Shaping a nanobody against a Thermoprotei PIN domain

The target, a PIN domain-containing protein from Thermoprotei, possibly one domain of a larger chain: MRRTSCKVLLDTSTLMLIYDGVDPIELIDDAMEAKCEYLVPEPVIDELIRLSTQGLGFKSKAARLALKYLSGKVSVISLKGKKFKTADDFIKEYVKLNPDVIVATLDEDLKNYLKKLGIRIITWWFSKRKFIEI

The starting nanobody: QVQLVESGGGSVQAGGSLRLSCAASGSNYFIIIMGWYRQAPGKQRELVAAITVFGRTNYADFVKGRFTISRDNAKNTVYLQMNSLKPEDTAVYYCKAFANPDDDLGDPDEYWGQGTQVTVSS

Backbone model:
Amino acid sequence: MRRTSCKVLLDTSTLMLIYDGVDPIELIDDAMEAKCEYLVPEPVIDELIRLSTQGLGFKSKAARLALKYLSGKVSVISLKGKKFKTADDFIKEYVKLNPDVIVATLDEDLKNYLKKLGIRIITWWFSKRKFIEI
Amino acid sequence: QVQLVESGGGSVQAGGSLRLSCAASGSNYFIIIMGWYRQAPGKQRELVAAITVFGRTNYADFVKGRFTISRDNAKNTVYLQMNSLKPEDTAVYYCKAFANPDDDLGDPDEYWGQGTQVTVSS
Repeated sequence: MRRTSCKVLLDTSTLMLIYDGVDPIELIDDAMEAKCEYLVPEPVIDELIRLSTQGLGFKSKAARLALKYLSGKVSVISLKGKKFKTADDFIKEYVKLNPDVIVATLDEDLKNYLKKLGIRIITWWFSKRKFIEI
Repeated sequence: QVQLVESGGGSVQAGGSLRLSCAASGSNYFIIIMGWYRQAPGKQRELVAAITVFGRTNYADFVKGRFTISRDNAKNTVYLQMNSLKPEDTAVYYCKAFANPDDDLGDPDEYWGQGTQVTVSS
């Protein structure tokens, strides 16, 4: 069987699962039955450093864990010198230009937007502790 | 353990420049964030700038483009180029890192340097 090539874009909500002991890349590869390429938007990295340096809450800890986890495992992506204030705005623009990308997210508003565009979505199934395509 | 050694502090007149360096040492540690904090007498320690292993940065608002943080991952060294210095920049500047052992998936620990004095005179 030819291995199917896949590109998966990770957002902050998916990366926050790392704090709960979830390995998103391993479990998404399992769900896809493939070794995918993993992409992280620049605004997601920017959000993680802000959270990491902001203080003492669990979000700060989760953000630091995510930054370590991502090192050496992902490509950080940008859009043609454009700057985006939020990761969601980046993702909404990126998928219009790259409709074959799979978006991994737990964010219900983002899921609803992506469904309207026919973009493939992978999300976390809490009770089964695995990723599923929806 | 990670050890952080700052250098490059000193005295300058207002409008001057300084370049701070912070070298991190420690085998088998991964350093995910390095940065600079400062503390003036009687004030709380505050973020100046931080940089990730990905090269993305976070600057405090008071920096206003005057300072630039950079990182040499091969040397585990962070630099703070401080331009257009003002008397209110007078403070002890501390290097900070978040790091843990390469094989540790837990929350990185916080490490601080001993600080380097920056004094800006009118």

The site is mostly helical, with both chains numbered sequentially rather than by an antibody scheme. At one end, the target's acidic Glu42 and Asp46 lie beside a hydrophobic patch formed by Ile45, Ile49, Leu67, Leu70 and the strand residue Val76. Further along come its basic Lys61, Arg64 and Lys68. The starting nanobody meets the acids and the patch mainly with CDR2, and the basic residues mainly with CDR3, while CDR1 lies in between. Every structure and outcome here is computed, and none is measured.

1. We begin with F54L, P101A and G106S, which together underperform the starting design in silico by a wide margin. The model cannot place this variant reliably, so only the old contacts can guide us. The binder's Phe54, in CDR2, spreads its ring over the target's Ile45, Leu67, Leu70, Ser71 and Val76, and leucine may cover too little of that surface. The CDR3 replacements could also matter, since both alter backbone flexibility and the binder's Pro101 makes a backbone hydrogen bond to the target's Lys68.

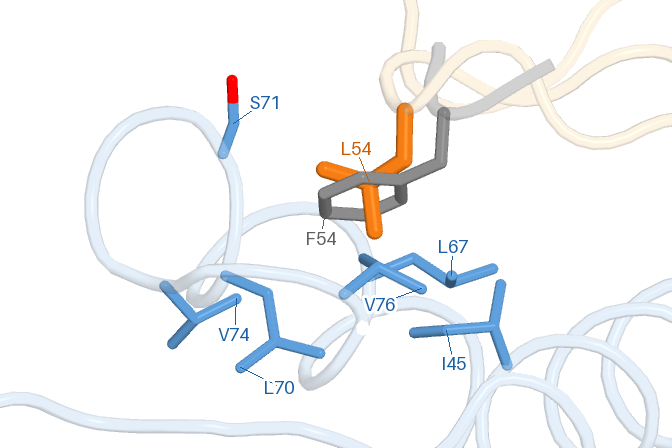
F54L beside the target's Ile45, Leu67, Leu70 and Val76, with the old side chain gray, the new one orange and target residues blue. In every panel, a dashed line is a polar contact in that particular model; the text follows the consensus of the predictions, so the two can differ.

2. Next come I33W, F54V and D104E, and predicted affinity falls steeply, again without a dependable pose. Valine shrinks the binder's position 54 further, while tryptophan adds bulk where its Ile33, in CDR1, rests on the target's Leu67. Glutamate lengthens a CDR3 residue whose backbone hydrogen-bonds to the target's Lys68. Any of these could be responsible.

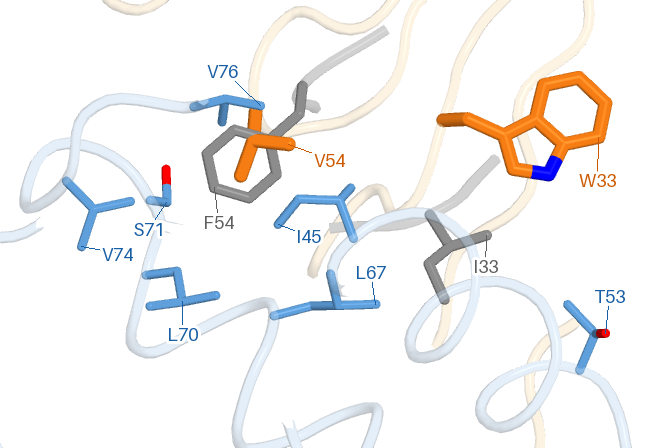
F54V and I33W, with the target's Ile45, Thr53, Leu67, Leu70 and Val76.

3. The pair N58D and D107A is predicted to strengthen binding. In CDR2, the binder's Asp58 keeps the asparagine's contact with the target's Ile49 and its hydrogen bond to Thr53, but leaves Arg50. In CDR3, Ala107 still touches the target's Lys61 and gives up a salt bridge to Arg64. The binder's neighboring Pro108 gains a backbone hydrogen bond to that arginine and a contact with Lys68, while its Thr52 loses the target's Leu67. Better seating of CDR3 may outweigh these losses. This variant becomes the working design.

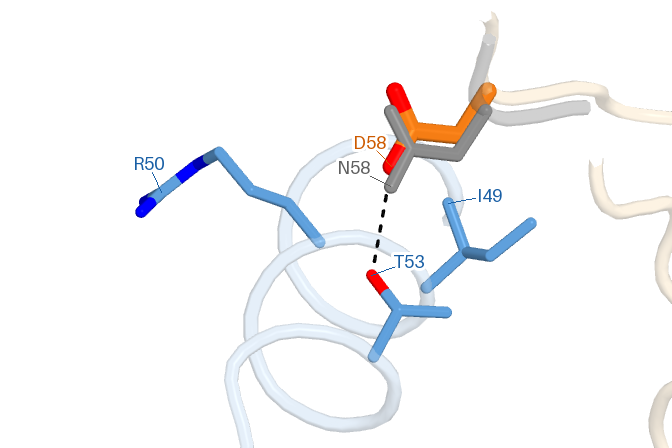
N58D near the target's Ile49, Arg50 and Thr53.

4. With I33V, N100K and L105D, the nanobody is far less likely to bind, by the model, and no trustworthy complex emerges. The binder's Asn100 hydrogen-bonds to the target's Lys68, so a lysine there could set like charges against each other. The other replacements trim the side chain resting on the target's Leu67 and put a charge where the binder's Leu105 grazes the target's Leu65.

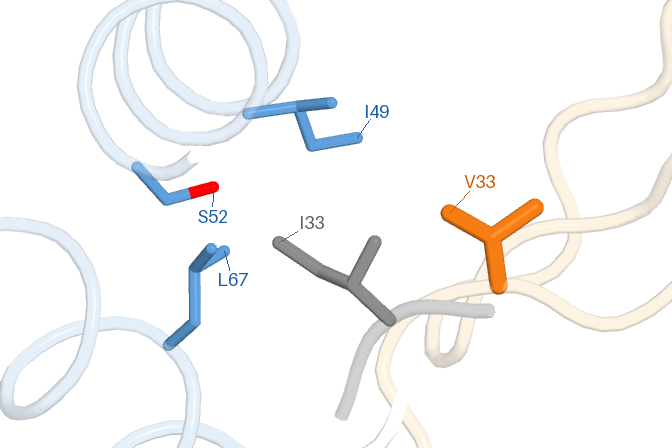
I33V with the target's Ile49, Ser52 and Leu67.

5. A50R, T52V and G106K are predicted to weaken binding severely, leaving the pose unresolved. The binder's Ala50 only brushes the target's Ile49 and Thr53, and an arginine may not fit there. Valine removes the hydroxyl from the binder's Thr52, which lies against Ile49. Lysine at 106 brings positive charge toward the target's basic stretch, a plausible further cost.

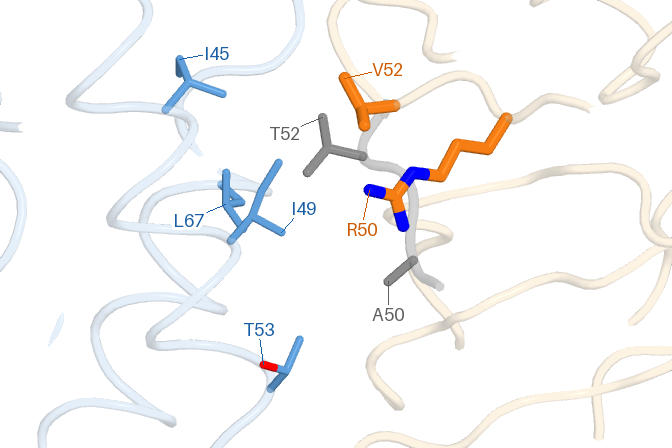
T52V and A50R beside the target's Ile45, Ile49, Thr53 and Leu67.

6. Combining I33W with T52L gives a variant that greatly underperforms in silico. Both replacements enlarge binder side chains facing the hydrophobic patch, at the target's Leu67 and Ile49 respectively. Crowding is a reasonable guess, though there is no reliable structure to check it against.

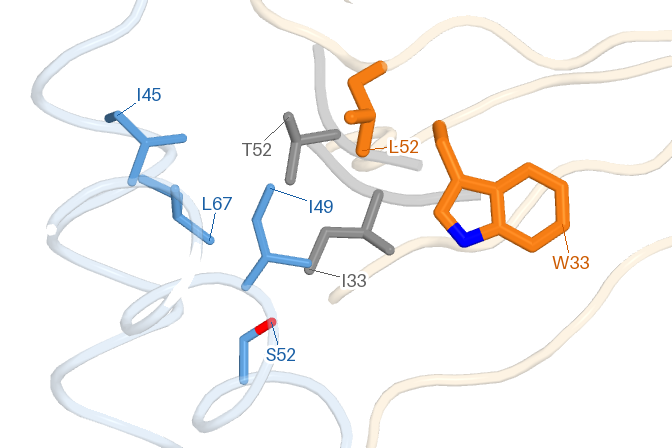
T52L and I33W among the target's Ile45, Ile49, Ser52 and Leu67.

7. Under F54V and G106D, predicted affinity drops sharply. This time we have a pose to inspect. The binder's Val54 reaches the target's Ile45 and Leu70 but loses Leu67, Ser71 and Val76. The binder's Phe30 also leaves Ser71, and its Asp58 and Asn100 lose their hydrogen bonds. On the other hand, its new Asp106 forms a salt bridge with the target's Lys61, and its Phe98 picks up Thr53. The uncovered hydrophobic surface looks like the main cost, consistent with both earlier variants that remove the ring.

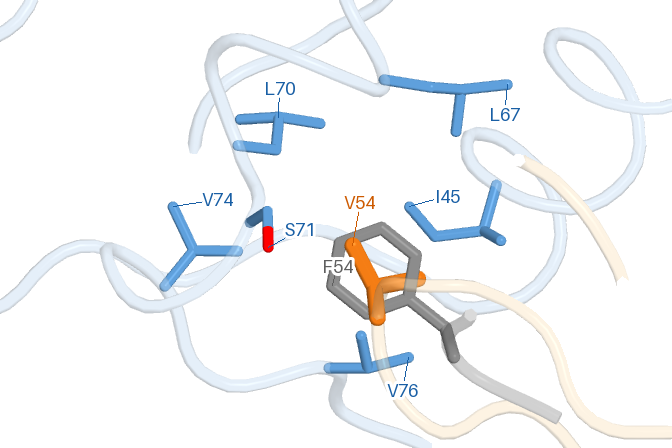
F54V against the target's Ile45, Leu67, Leu70, Ser71 and Val76.

8. D102S and D104F, both in CDR3, make binding much less likely, by the model, which settles on no clear placement. The binder's Asp102 skims the target's Lys68, and its Asp104 bonds to that lysine through the backbone. Losing both acids may reduce attraction to the basic surface, or phenylalanine may distort the loop.

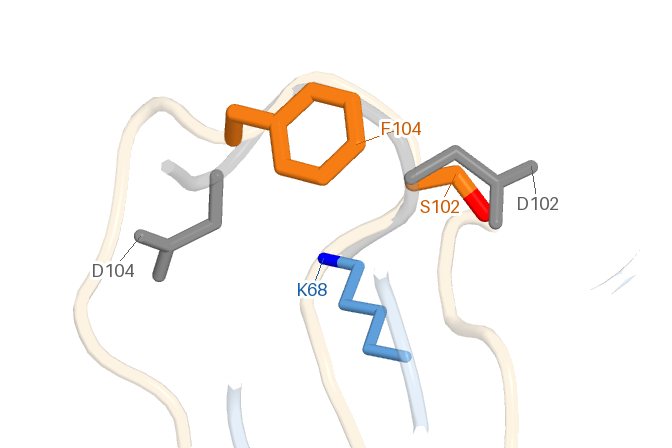
D104F and D102S near the target's Lys68, with the variant laid onto the earlier design's pose.

9. Now take A50E and R56N, which are predicted to weaken binding greatly and yield no credible pose. The binder's Arg56, in CDR2, forms salt bridges with the target's Glu42 and Asp46 and lies against Ile45. Asparagine has neither the charge nor the reach to do the same. Glutamate at 50 meanwhile puts an acid near the target's Ile49, so the arginine's share of the loss is uncertain.

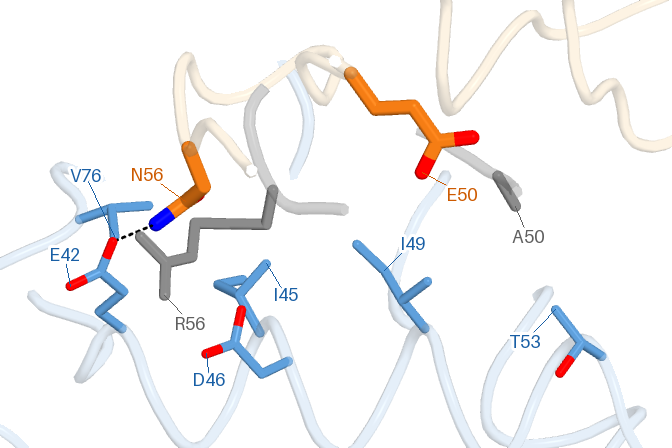
R56N and A50E, with the target's Glu42, Ile45, Asp46, Ile49 and Thr53.

10. The variant carrying D58V and F98I underperforms badly in silico. The binder's Val58 stays on the target's Ile49 but cannot hydrogen-bond to Thr53. In CDR3, Ile98 keeps the phenylalanine's contact with the target's Arg64 and adds Ser52. These modest changes do not explain so large a drop.

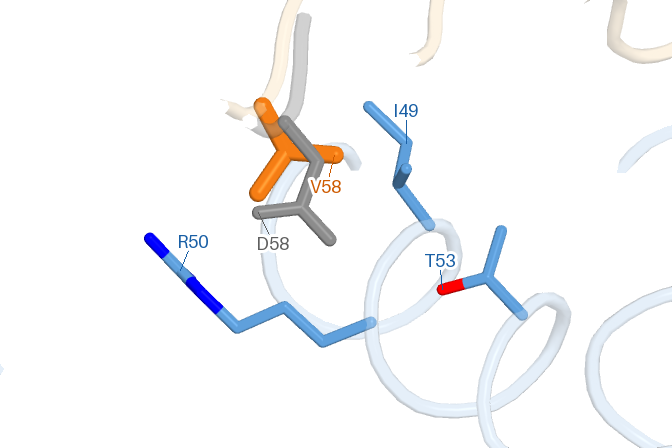
D58V beside the target's Ile49, Arg50 and Thr53.

11. With D58K, N100V and G106D, predicted affinity rises. The pose shifts, and the binder's Lys58 has no lasting contact, so the hydrogen bond to the target's Thr53 appears dispensable. The binder's Val100 trades the target's Lys68 for packing against Arg64, and its Asp106 again pairs with Lys61, which suggests that position 54 was the trouble in variant 7. The binder's Phe30, Phe98 and Asp102 gain the target's Leu67, Thr53 and Lys68, respectively. Its Ile32 and Ile33 both leave Leu67, and Ile32 leaves Lys68 too. No single replacement can be credited, and all three enter the working design.

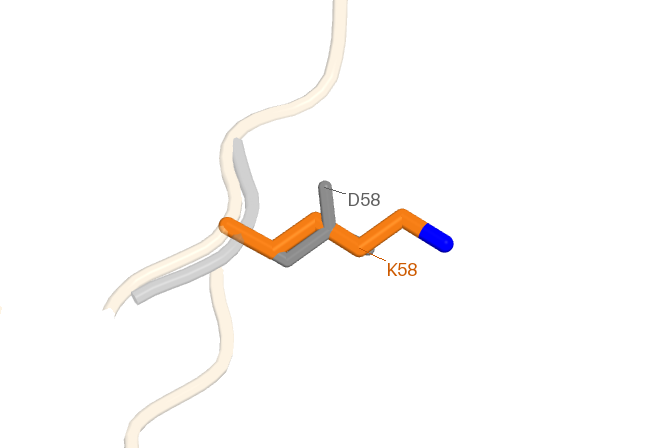
D58K with the old binder laid onto the new pose, and no target residue close enough to draw.

12. T52D together with P108A outperforms the working design in silico. The binder's Asp52 touches the target's Ile49 as threonine did, while its Ala108 keeps the target's Arg64 and releases Leu56. Elsewhere, the binder's Ile32 regains Leu67 while leaving Arg64, and its Arg56 regains Ile45. Its Phe54 slips off the target's Ser71, and its Asp102 stops packing against Lys68. A better fit on the hydrophobic patch may account for the gain, though the evidence is mixed. Both replacements are carried forward.

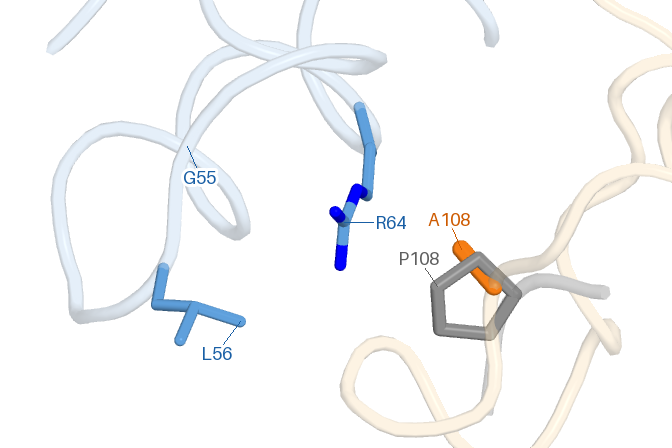
P108A near the target's Gly55, Leu56 and Arg64.

13. D102L and E110D leave predicted affinity about level. The binder's Asp102 has a salt bridge to the target's Lys68, and leucine packs against that lysine instead, perhaps an even exchange. The binder's position 110 holds no steady contact with either acid. The working design stays as it is.

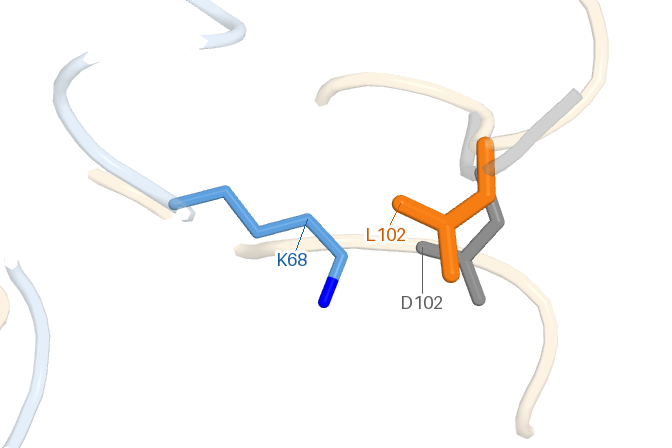
D102L beside the target's Lys68.

14. For P101D and D109Y, the model finds binding about as likely as before. Neither CDR3 position engages the target consistently in this pose, before or after replacement, which may explain the tolerance. The binder's Arg56 loses its packing against the target's Glu42 at no evident cost. Neither replacement is kept.

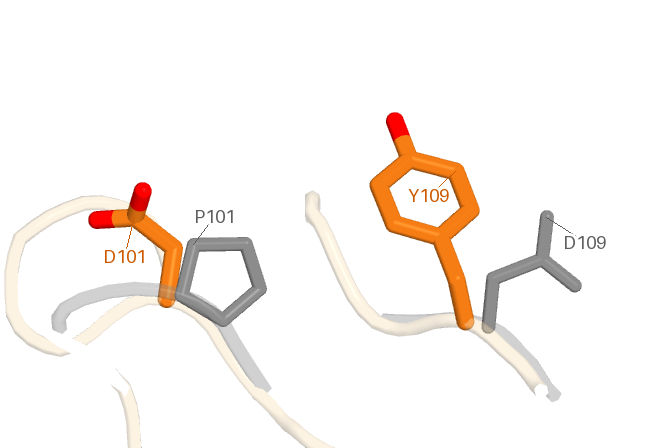
P101D and D109Y, with no target residue near enough to be drawn.

15. D52K, F98G and D106L send predicted affinity far down, and the pose becomes unreliable. Lysine lengthens the binder's position 52 and reverses its charge beside the target's Ile49. Glycine removes the ring lying on the target's Ser52 and Thr53, and leucine cannot make the salt bridge to Lys61. Each is a plausible cost, and we cannot separate them.

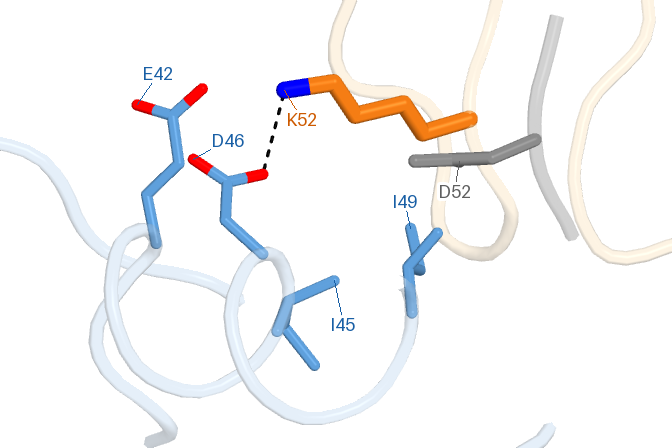
D52K with the target's Glu42, Ile45, Asp46 and Ile49.

The best design overall is variant 12. It differs from the start by T52D, N58K, N100V, G106D, D107A and P108A, and it far outperforms the start in silico, with a confidently modelled interface.

Its sequence: QVQLVESGGGSVQAGGSLRLSCAASGSNYFIIIMGWYRQAPGKQRELVAAIDVFGRTKYADFVKGRFTISRDNAKNTVYLQMNSLKPEDTAVYYCKAFAVPDDDLDAADEYWGQGTQVTVSS

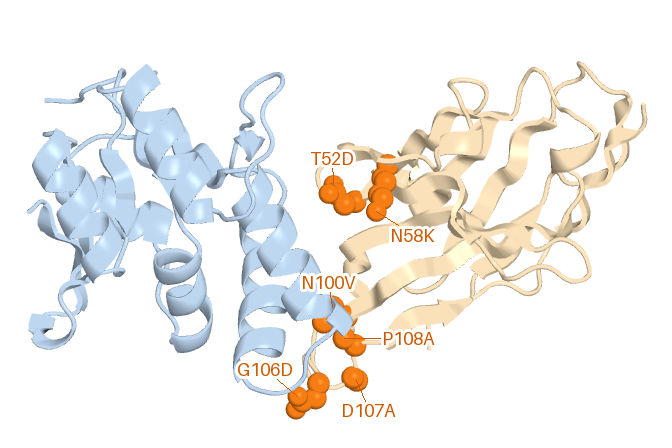
The whole final complex, with the target pale blue, the binder pale orange and side chains that differ from the start as orange spheres.

So what does this target want? The predictions favor a broad aromatic ring at the binder's position 54, covering the target's Ile45, Leu67, Leu70 and Val76. The binder's Phe30 and Ile32 extend that hydrophobic cover around Leu67, and its Phe98 lies on the target's Ser52 and Thr53. A long positive side chain, the binder's Arg56, suits the target's Glu42 and Asp46. At the binder's position 52, a short polar residue is favored beside Ile49.

Along the basic stretch, the predictions favor a mix of acidic and nonpolar side chains in CDR3. The binder's Asp106 pairs with the target's Lys61, and its Val100 and Ala108 rest on Arg64. Its Leu105 packs against the target's Tyr19 and Lys61 and makes a backbone hydrogen bond to Arg64. Either aspartate or leucine serves at 102, opposite the target's Lys68, and the binder's positions 101, 109 and 110 appear tolerant in this pose.

The predictions argue against shrinking the binder's Phe54 or Phe98, removing its Arg56, adding bulk at 33, 50 or 52, and placing lysine at 100 or 106, near the target's positive charges. Each of these changes comes with other replacements, so the individual warnings remain inferences, best supported at position 54.